# Reading a nanobody interface, mutation by mutation

The target is an ABM domain-containing protein from Rhodobacterales, possibly a single domain of it.

Target sequence: MSKHVAEIVTFKLADGVSPADFTALMQRTEGFVRAQDGFVTRQLSQSEDGSWTDYVVWKDMATAQKVAQEFMQQDFTPEVMAAIAPDSASMRHEEVLWQMAP

Starting nanobody (VHH): EVQLVESGGGLVQAGDSLRLSCTASGRTSDINQMAWFRQAPGKEREFVSVIGWNSGSTDYADSVRGRFSISADSAKNTVYLQMNSLKPEDTAVYYCAVLALPKEEDSNVYKIFAHWGQGTQVTVSS

The predicted pose of the binder on its target:
């Protein structure tokens, strides 16, 4: 059985981008992500130091990798990337070894 | 690493045309999209146009649709922005951007990459 994969993207916002505006911008990506046949969950959060995390769980590694490449080809992508501070973004994929939900 | 060089800006009259160029060099094999943005004095940088590097698909901001055209010459690693029927409102510094998701070798880590050129000034007088 393939394990779920966590996709963890960390970044800072570009100068002048408010948290509310960035959240609204990222909500434009919801339809694309929800439509993926391996989508499990997603949450977007901000830490006290101003760092952001976009945390997505996919059903397997192949899905995570395919969707990451497809995300970079969408019409919303230039605006999303413009709202992120240069050289601040990275993404990693990790096997989910244990999950718990209510 | 990717380097971007914009050219073709200048001072023109309303109604004139200009063609901007942006040449990418260095690590170009991982490019997903190339885009144009612009920033007028005192305003936020705004999206102008995008082209999918491999697909050739294009999109435009509503303010330029029908007047501007983006194209690419893959043999020269160059994208162009043909700007027709220019208006004073088009006055801005125009920036080329590359968007890429290169994967680090033998890892599940990606460096998400948005790189910008130095910009080229376009001034449209009435």
């Amino acid at each position: 059985m393939s394990k779920h994969v966590a996709e963890i993207v960390t970044f800072k916002l570009a100068d002048g981008v408010s948290p509310a505006d960035f959240t609204a911008l990222m909500q434009r990506t919801e339809g694309f992500v929800r439509a993926q046949d391996g989508f499990v969950t997603r949450q977007l959060s901000q830490s006290e130091d101003g760092s952001w995390t976009d945390y997505v769980v996919w059903k397997d590694m192949a899905t995570a990798q395919k969707v990451a490449q497809e995300f970079m080809q969408q019409d919303f992508t230039p605006e999303v990337m413009a709202a992120i501070a240069p050289d601040s973004a990275s993404m990693r994929h990790e096997e989910v070894l244990w999950q718990m939900a209510p | 690493e990717v380097q971007l060089v914009e050219s073709g800006g200048g001072l023109v009259q309303a109604g004139d045309s200009l063609r901007l160029s942006c040449t990418a060099s260095g690590r170009t094999s991982d490019i997903n999209q190339m885009a144009w943005f612009r920033q007028a004095p005192g305003k936020e940088r705004e999206f102008v146009s995008v082209i999918g590097w491999n697909s050739g698909s294009t999109d435009y901001a509503d303010s330029v649709r029908g007047r501007f055209s983006i194209s690419a010459d893959s043999a020269k690693n160059t994208v162009y922005l043909q700007m027709n029927s220019l208006k004073p409102e088009d006055t801005a510094v125009y920036y080329c951007a590359v968007l890429a998701l290169p994967k680090e070798e033998d890892s599940n880590v990606y460096k998400i990459f948005a790189h910008w050129g130095q910009g080229t000034q376009v001034t449209v007088s009435s």

The site spans a helical surface running from target Ala68 to Ala82, including a loop at Gln74 and Asp75, and a strand from Ser90 to His93, preceded by Ala89. The binder's framework covers target Pro78 and Ala82, while CDR1 meets Met72 and Gln73. CDR3 lies against Met72, Met81 and Met91 and forms backbone hydrogen bonds along the strand.

All structures and binding changes here are computational predictions, not observations. Numbering is sequential along each chain and follows no antibody scheme. Each mutant is made from, and compared with, the current lead, initially the starting nanobody.

## 1. V109T

V109T, in CDR3, leaves computed binding about the same. The binder's valine only grazes target Met91 and Arg92, and threonine rests against Arg92. The two side chains have nearly the same shape, and the added hydroxyl brings no evident benefit. The lead keeps valine.

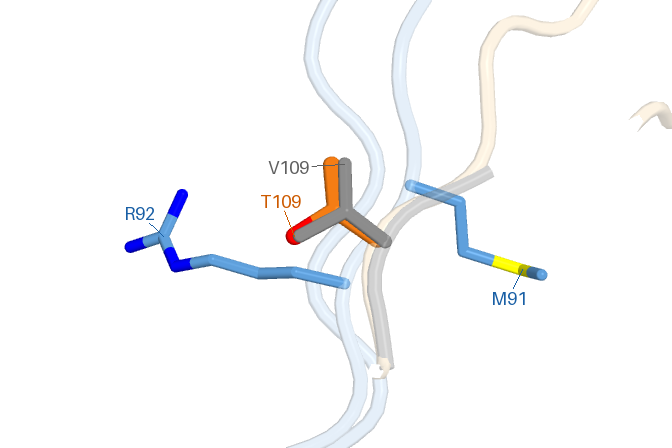
V109T beside target Met91 and Arg92, with the old side chain gray, the new one orange and target residues blue. Only one of the repeated predictions is pictured each time, with dashes for its possible hydrogen bonds; the discussion ignores those that don't recur across predictions.

## 2. L101T

With L101T, in CDR3, the modelled interface deteriorates sharply. The binder's leucine sits against target Ala68, Met72 and Met91, bridging helix and strand. The mutant cannot be placed reliably, so its contacts are unknown, but threonine is probably too short and polar for this hydrophobic patch. Leucine stays.

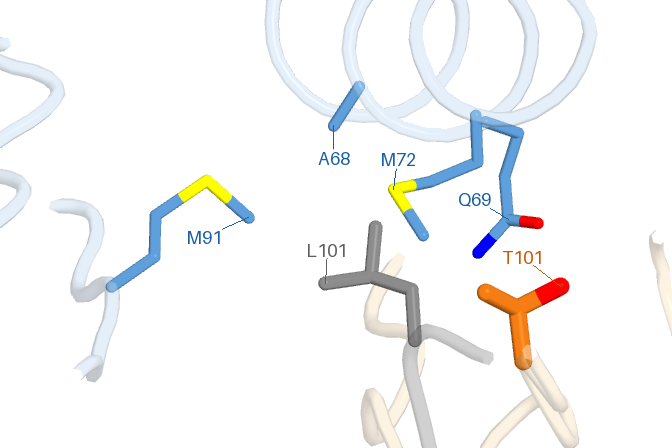
L101T laid onto the earlier design's pose, with target Ala68, Gln69, Met72 and Met91.

## 3. G52T

G52T, in CDR2, is computed to be favorable. Glycine makes no lasting contact, whereas threonine reaches target Gln73. Binder Gln33 also gains contact with target Thr77, and binder Tyr110 with target His93. A small side chain apparently fills unused space at the interface. This mutant becomes the current lead.

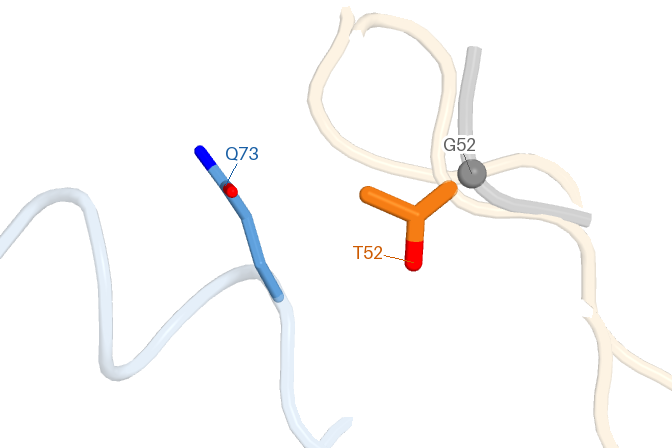
G52T next to target Gln73.

## 4. V50K and L99V

Combining V50K in CDR2 with L99V in CDR3 sends computed binding far down. Lys50 keeps valine's contact with target Pro78 and adds a salt bridge to Asp75. Val99 retains target Met81 but trades Thr77 and Pro78 for Met72.

A charge beside the nonpolar Pro78 may be costly, or the shorter residue 99 may fit poorly; the pair cannot separate these explanations. Neither mutation is kept.

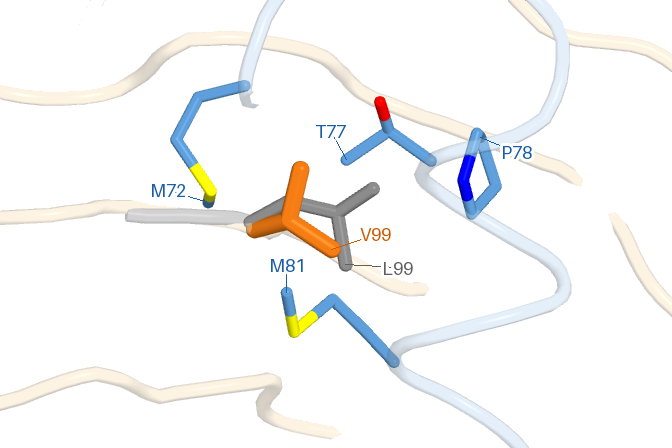
L99V with target Met72, Thr77, Pro78 and Met81.

## 5. L101N and Y110Q

The CDR3 double mutant L101N with Y110Q is much less likely to bind, by the model. In the lead, Leu101 touches target Ala68, Gln69, Met72 and Met91, while Tyr110 lies against Met91 and His93 and hydrogen-bonds to Met91 through the backbone. No dependable pose emerges for the mutant. Polar amides plausibly suit this methionine-rich surface poorly, though either change could be responsible. Both are dropped.

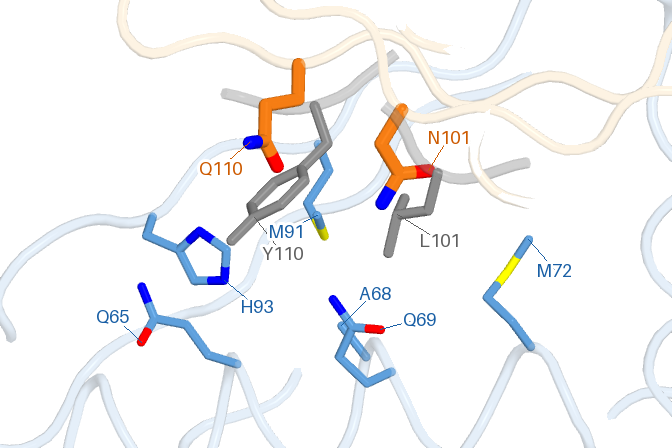
L101N and Y110Q with target residues including Ala68, Met72, Met91 and His93.

## 6. A114I

A114I, in CDR3, makes the modelled interaction stronger. Alanine only brushes target Met81 in the current lead, while isoleucine settles against both Met81 and Ala82. Binder Gln33 gains a hydrogen bond to the target's Met72 backbone, although other contacts lapse, including a hydrogen bond from binder Asn32 to target Gln69. Better coverage of the hydrophobic helix surface probably outweighs those losses. Ile114 is carried forward.

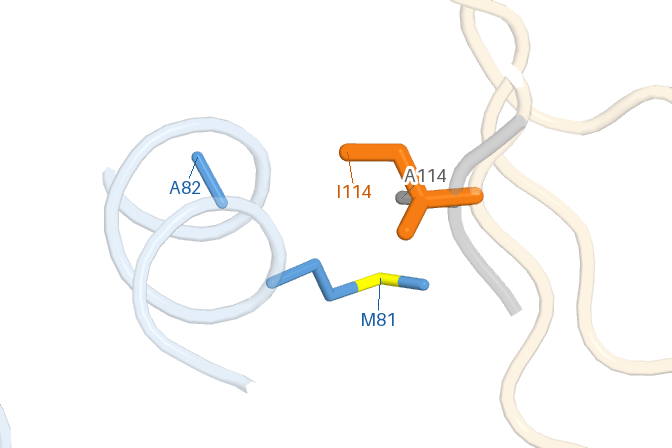
A114I against target Met81 and Ala82.

## 7. N32T and Q33L

N32T and Q33L together, both in CDR1, are computed to be strongly unfavorable. Thr32 touches target Met72 as asparagine does. Leu33, however, contacts Met81 in place of Met72 and Pro78, and cannot reproduce glutamine's hydrogen bonds to the target backbone at Met72 and Gln74. Binder Ala35 also loses target Pro78. The missing hydrogen bonds are a likely cause, but neither mutation is isolated. The lead is unchanged.

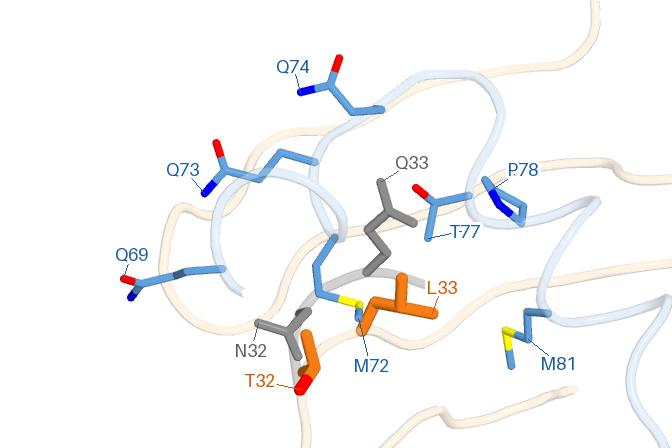
N32T and Q33L with target residues including Met72, Gln74, Pro78 and Met81.

## 8. L99N

Computed binding goes down with L99N, in CDR3. Leucine rests on target Pro78 and Met81, whereas asparagine meets Met72 in a shifted pose. Binder Gln33 gives up its hydrogen bonds to the target's Met72 and Gln74 backbone and bonds to Gln69 instead. Leucine's nonpolar bulk seems to help hold the binder in register, and it is retained.

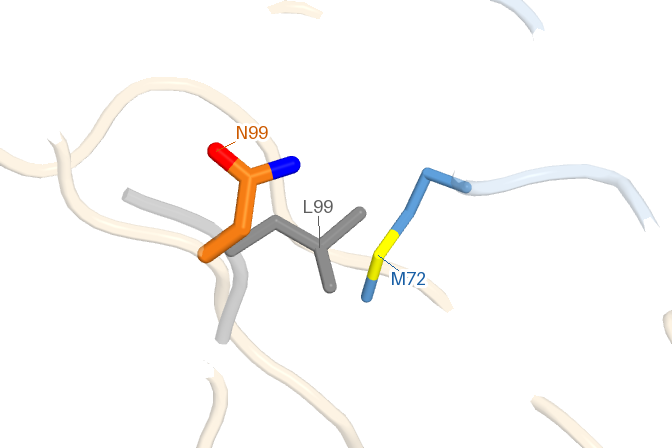
L99N near target Met72, with the old binder laid onto the new pose.

## 9. V109I

The modelled interaction gets weaker with V109I. Like valine, the slightly larger isoleucine only skims target Met91 and Arg92, so the contacts do not explain the decline. Valine remains.

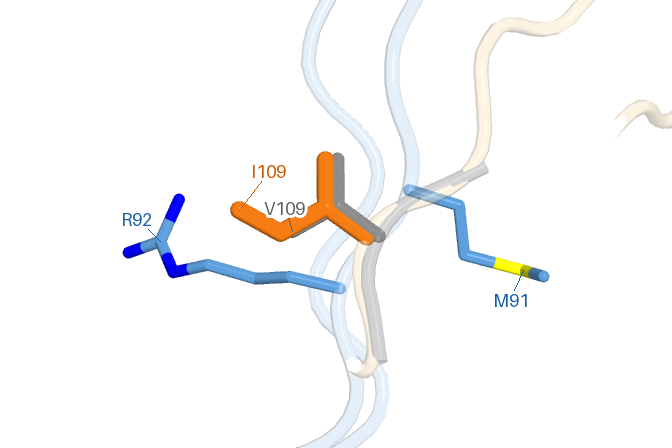
V109I beside target Met91 and Arg92.

## 10. F113I and I114G

Pairing F113I with I114G in CDR3 makes the modelled interface deteriorate severely. Binder Phe113 has only marginal contact with target Met81, while Ile114 covers Met81 and Ala82. The mutant has no trustworthy placement. Glycine removes a side chain that helped in mutant 6, and replacing phenylalanine may also disturb the loop's own packing. Neither change is adopted.

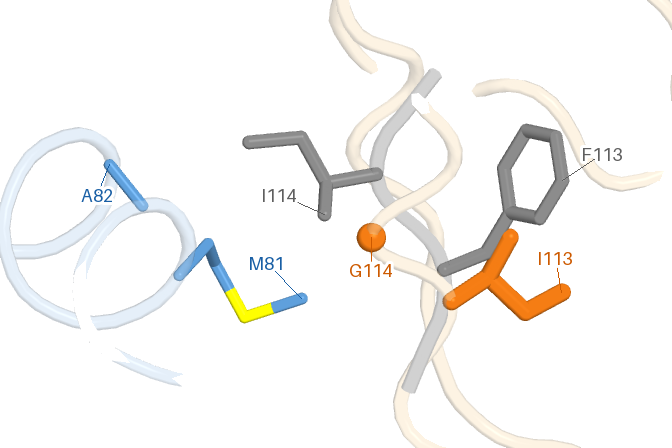
F113I and I114G with target Met81 and Ala82.

## 11. V109G

V109G is computed to be highly unfavorable. Valine's light touch on target Met91 and Arg92 disappears, and neighboring binder Asn108 loses both its packing and its backbone hydrogen bond with target His93. Binder Ala35 loses target Pro78 too. Glycine's flexibility may loosen the extended stretch of CDR3 that pairs with the target strand. The lead keeps Val109.

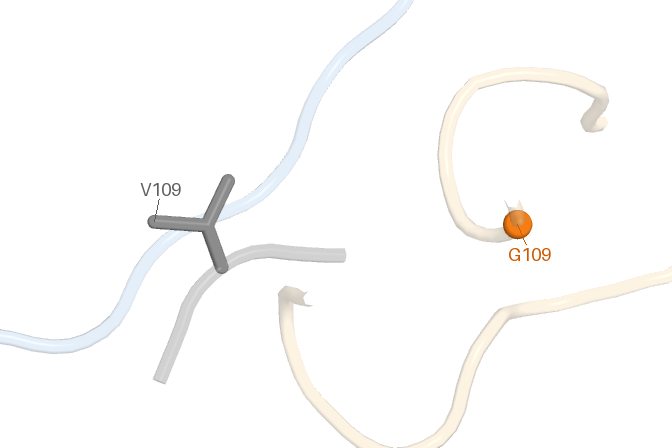
V109G with the old binder laid onto the new pose and no target residue close enough to be drawn.

## 12. D59E and I114L

With D59E in CDR2 and I114L in CDR3, the nanobody is less likely to bind, by the model. Glu59 leaves a negative charge beside target Asp75, and Leu114 touches Met81 and Ala82 just as isoleucine does. Binder Leu99 even regains target Thr77. These contacts offer no clear explanation, and the cost cannot be assigned to either mutation. Both are set aside.

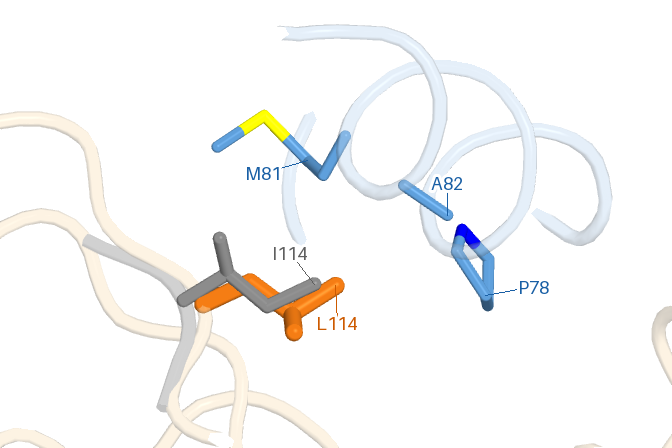
I114L with target Pro78, Met81 and Ala82.

## 13. L101M and I112P

The modelled interface improves with L101M and I112P, both in CDR3. Met101 keeps leucine's contacts with target Ala68, Met72 and Met91 and also reaches Gln69. Pro112 retains target Ala89 and exchanges Met81 for Met72. Binder Lys111 gains target Ser90, while the backbone hydrogen bond between binder Asn108 and target His93 is lost, as is the hold of binder Gln33 on target Met72.

Flexible methionine may mold to the patch, and proline may stiffen the loop, but their contributions are not separated. Both enter the current lead.

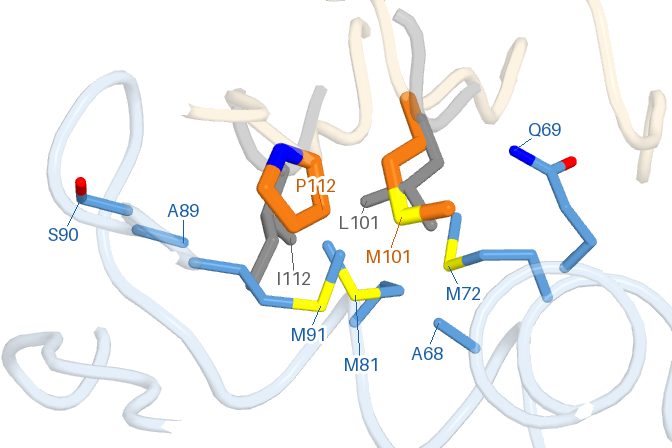
L101M and I112P with target residues including Ala68, Gln69, Met72, Met81, Ala89 and Met91.

## 14. V109P

Computed binding drops steeply with V109P. Valine lightly touches target Ser90, Met91 and Arg92, and proline grazes only Met91. The backbone hydrogen bond from binder Tyr110 to target Met91 breaks, binder Met101 loses Met91, and binder Lys111 loses Ser90. Proline's ring probably distorts the strand pairing. Together with the glycine result, this suggests that position 109 matters mainly for backbone shape. Valine stays.

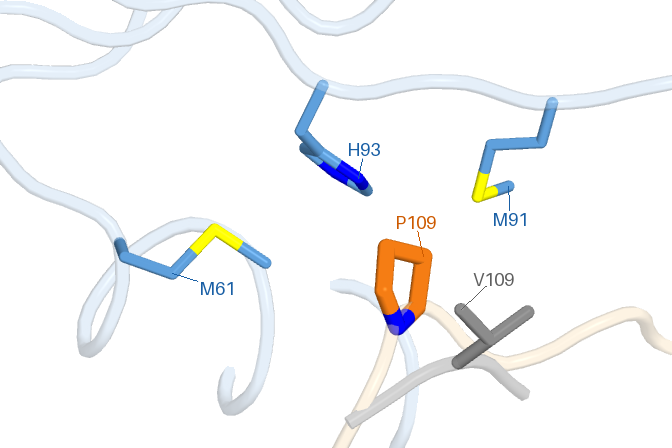
V109P near target Met61, Met91 and His93, with the old binder laid onto the new pose.

## 15. Q33Y

Q33Y, in CDR1, makes the modelled interaction far weaker. Glutamine touches target Gln73 and Thr77 and hydrogen-bonds to the Gln74 backbone. Tyrosine instead contacts Met72 and Gln73 and bonds to their backbone. Meanwhile binder Ala35 and Val50 lose target Pro78, and binder Asn32 loses Met72. The bulky ring may prop the surfaces apart. Gln33 is kept.

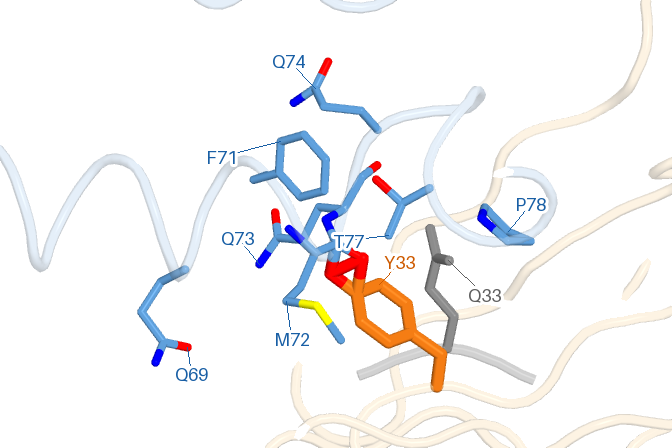
Q33Y with target residues including Met72, Gln73, Gln74, Thr77 and Pro78.

## 16. P112K

P112K, in CDR3, leaves the nanobody much less likely to bind, by the model. Proline nestles against target Met72 and Ala89, whereas lysine makes only glancing contact with Asp87 and Ala89. Binder Ile114 also loses target Ala82. This spot accommodates isoleucine and proline, so it probably prefers nonpolar packing to a long, charged chain. Proline remains.

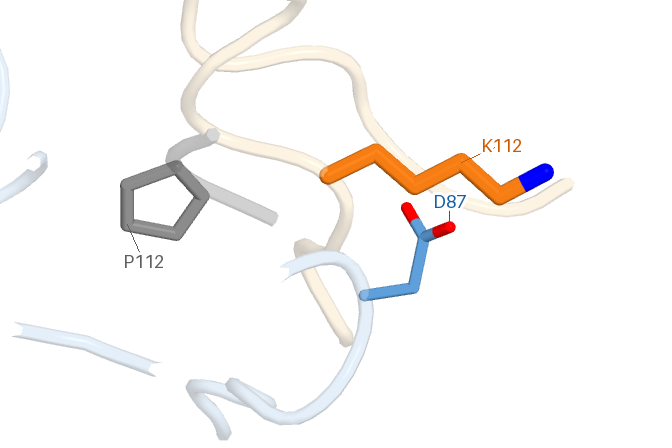
P112K near target Asp87, with the old binder laid onto the new pose.

## 17. N32Y

The modelled interface deteriorates with N32Y, in CDR1. Asparagine touches target Met72, while tyrosine lies against Gln69 and hydrogen-bonds to its backbone. The pose shifts, bringing binder Glu44 into a salt bridge with target Arg28. However, binder Gln33 loses target Gln73 and Gln74, and binder Ala35 moves from Pro78 to Met72. The new contacts apparently cannot compensate for the displaced ones, and the mutation is not kept.

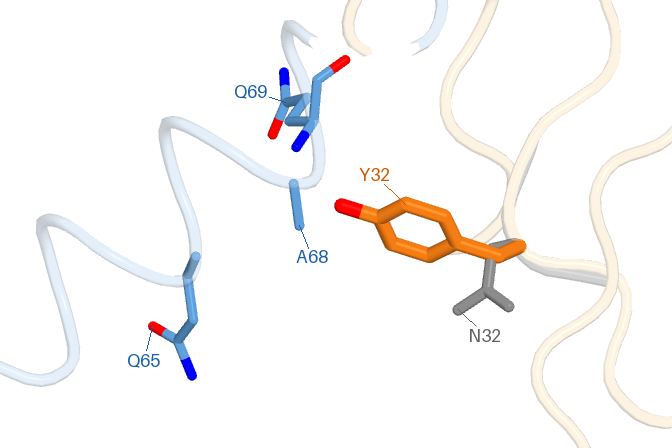
N32Y with target Gln65, Ala68 and Gln69, the old binder laid onto the new pose.

## 18. Y110L

Y110L, in CDR3, is computed to be roughly neutral. Leucine preserves both the side-chain contact and the backbone hydrogen bond with target Met91. The aromatic ring and hydroxyl therefore seem dispensable when another sizable hydrophobic group takes their place. The lead retains tyrosine.

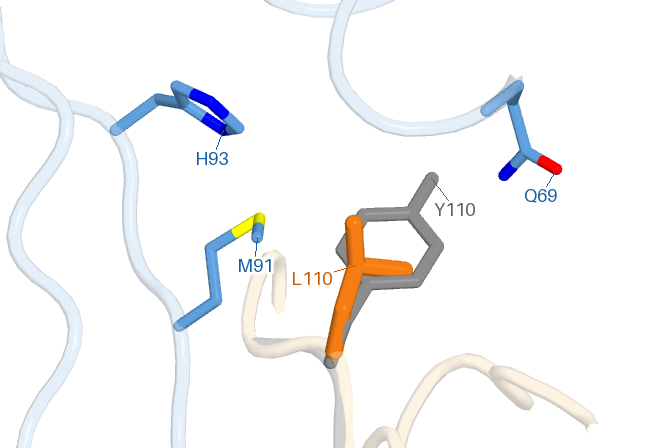
Y110L with target Gln69, Met91 and His93.

## 19. D59K and A100V

D59K in CDR2 together with A100V in CDR3 lowers computed binding greatly. Lys59 replaces the like-charge pairing with target Asp75 by a salt bridge, but now approaches the positive target Arg28. Val100, like alanine, scarcely meets target Met72. The new repulsion may offset the salt bridge, or valine may crowd the loop; the pair leaves this open. Neither is adopted.

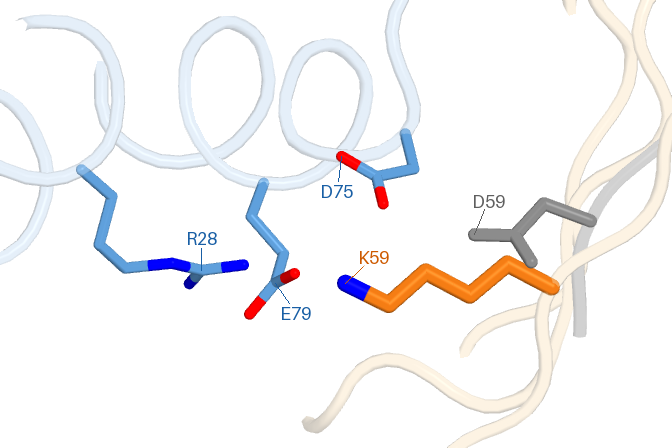
D59K with target Arg28, Asp75 and Glu79.

## What this target wants from a binder

The best design overall is mutant 13, carrying G52T, L101M, I112P and A114I. Its predicted binding is far better than that of the starting nanobody, and its interface is modelled with confidence.

Final sequence: EVQLVESGGGLVQAGDSLRLSCTASGRTSDINQMAWFRQAPGKEREFVSVITWNSGSTDYADSVRGRFSISADSAKNTVYLQMNSLKPEDTAVYYCAVLAMPKEEDSNVYKPFIHWGQGTQVTVSS

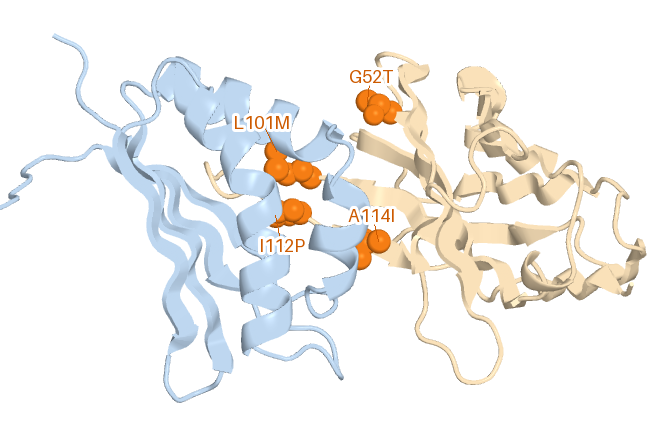
The final complex, with the target pale blue, the binder pale orange and side chains that differ from the start as orange spheres.

The predictions favor nonpolar CDR3 side chains over the target's methionines. Binder position 101 suits methionine or leucine, spanning target Met72 and Met91. Leu99 and Ile114 cover target Met81, Pro112 fits against Met72 and Ala89, and position 110 takes tyrosine or leucine against Met91. Binder Ala35, Phe37, Phe47, Val50 and Trp116 complete the cover over target Pro78 and Ala82, although none is tested alone.

Along the target strand, the model favors preserving the backbone hydrogen bond between binder 110 and target Met91, with valine or threonine at binder 109. At the polar patch, it favors modestly sized polar residues: binder Asn32 beside target Met72, Gln33 bonding to the Gln74 backbone, and Thr52 against Gln73, to which binder Asn54 also hydrogen-bonds.

The predictions disfavor polar or charged replacements at binder 99, 101 and 112, tyrosine at 32 or 33, and glycine, proline or isoleucine at 109. Both double mutants that add a salt bridge to target Asp75 have much weaker computed binding, so a new charge pair is no guarantee. What the model favors is added packing that leaves the binder seated on target Pro78 and paired with the strand.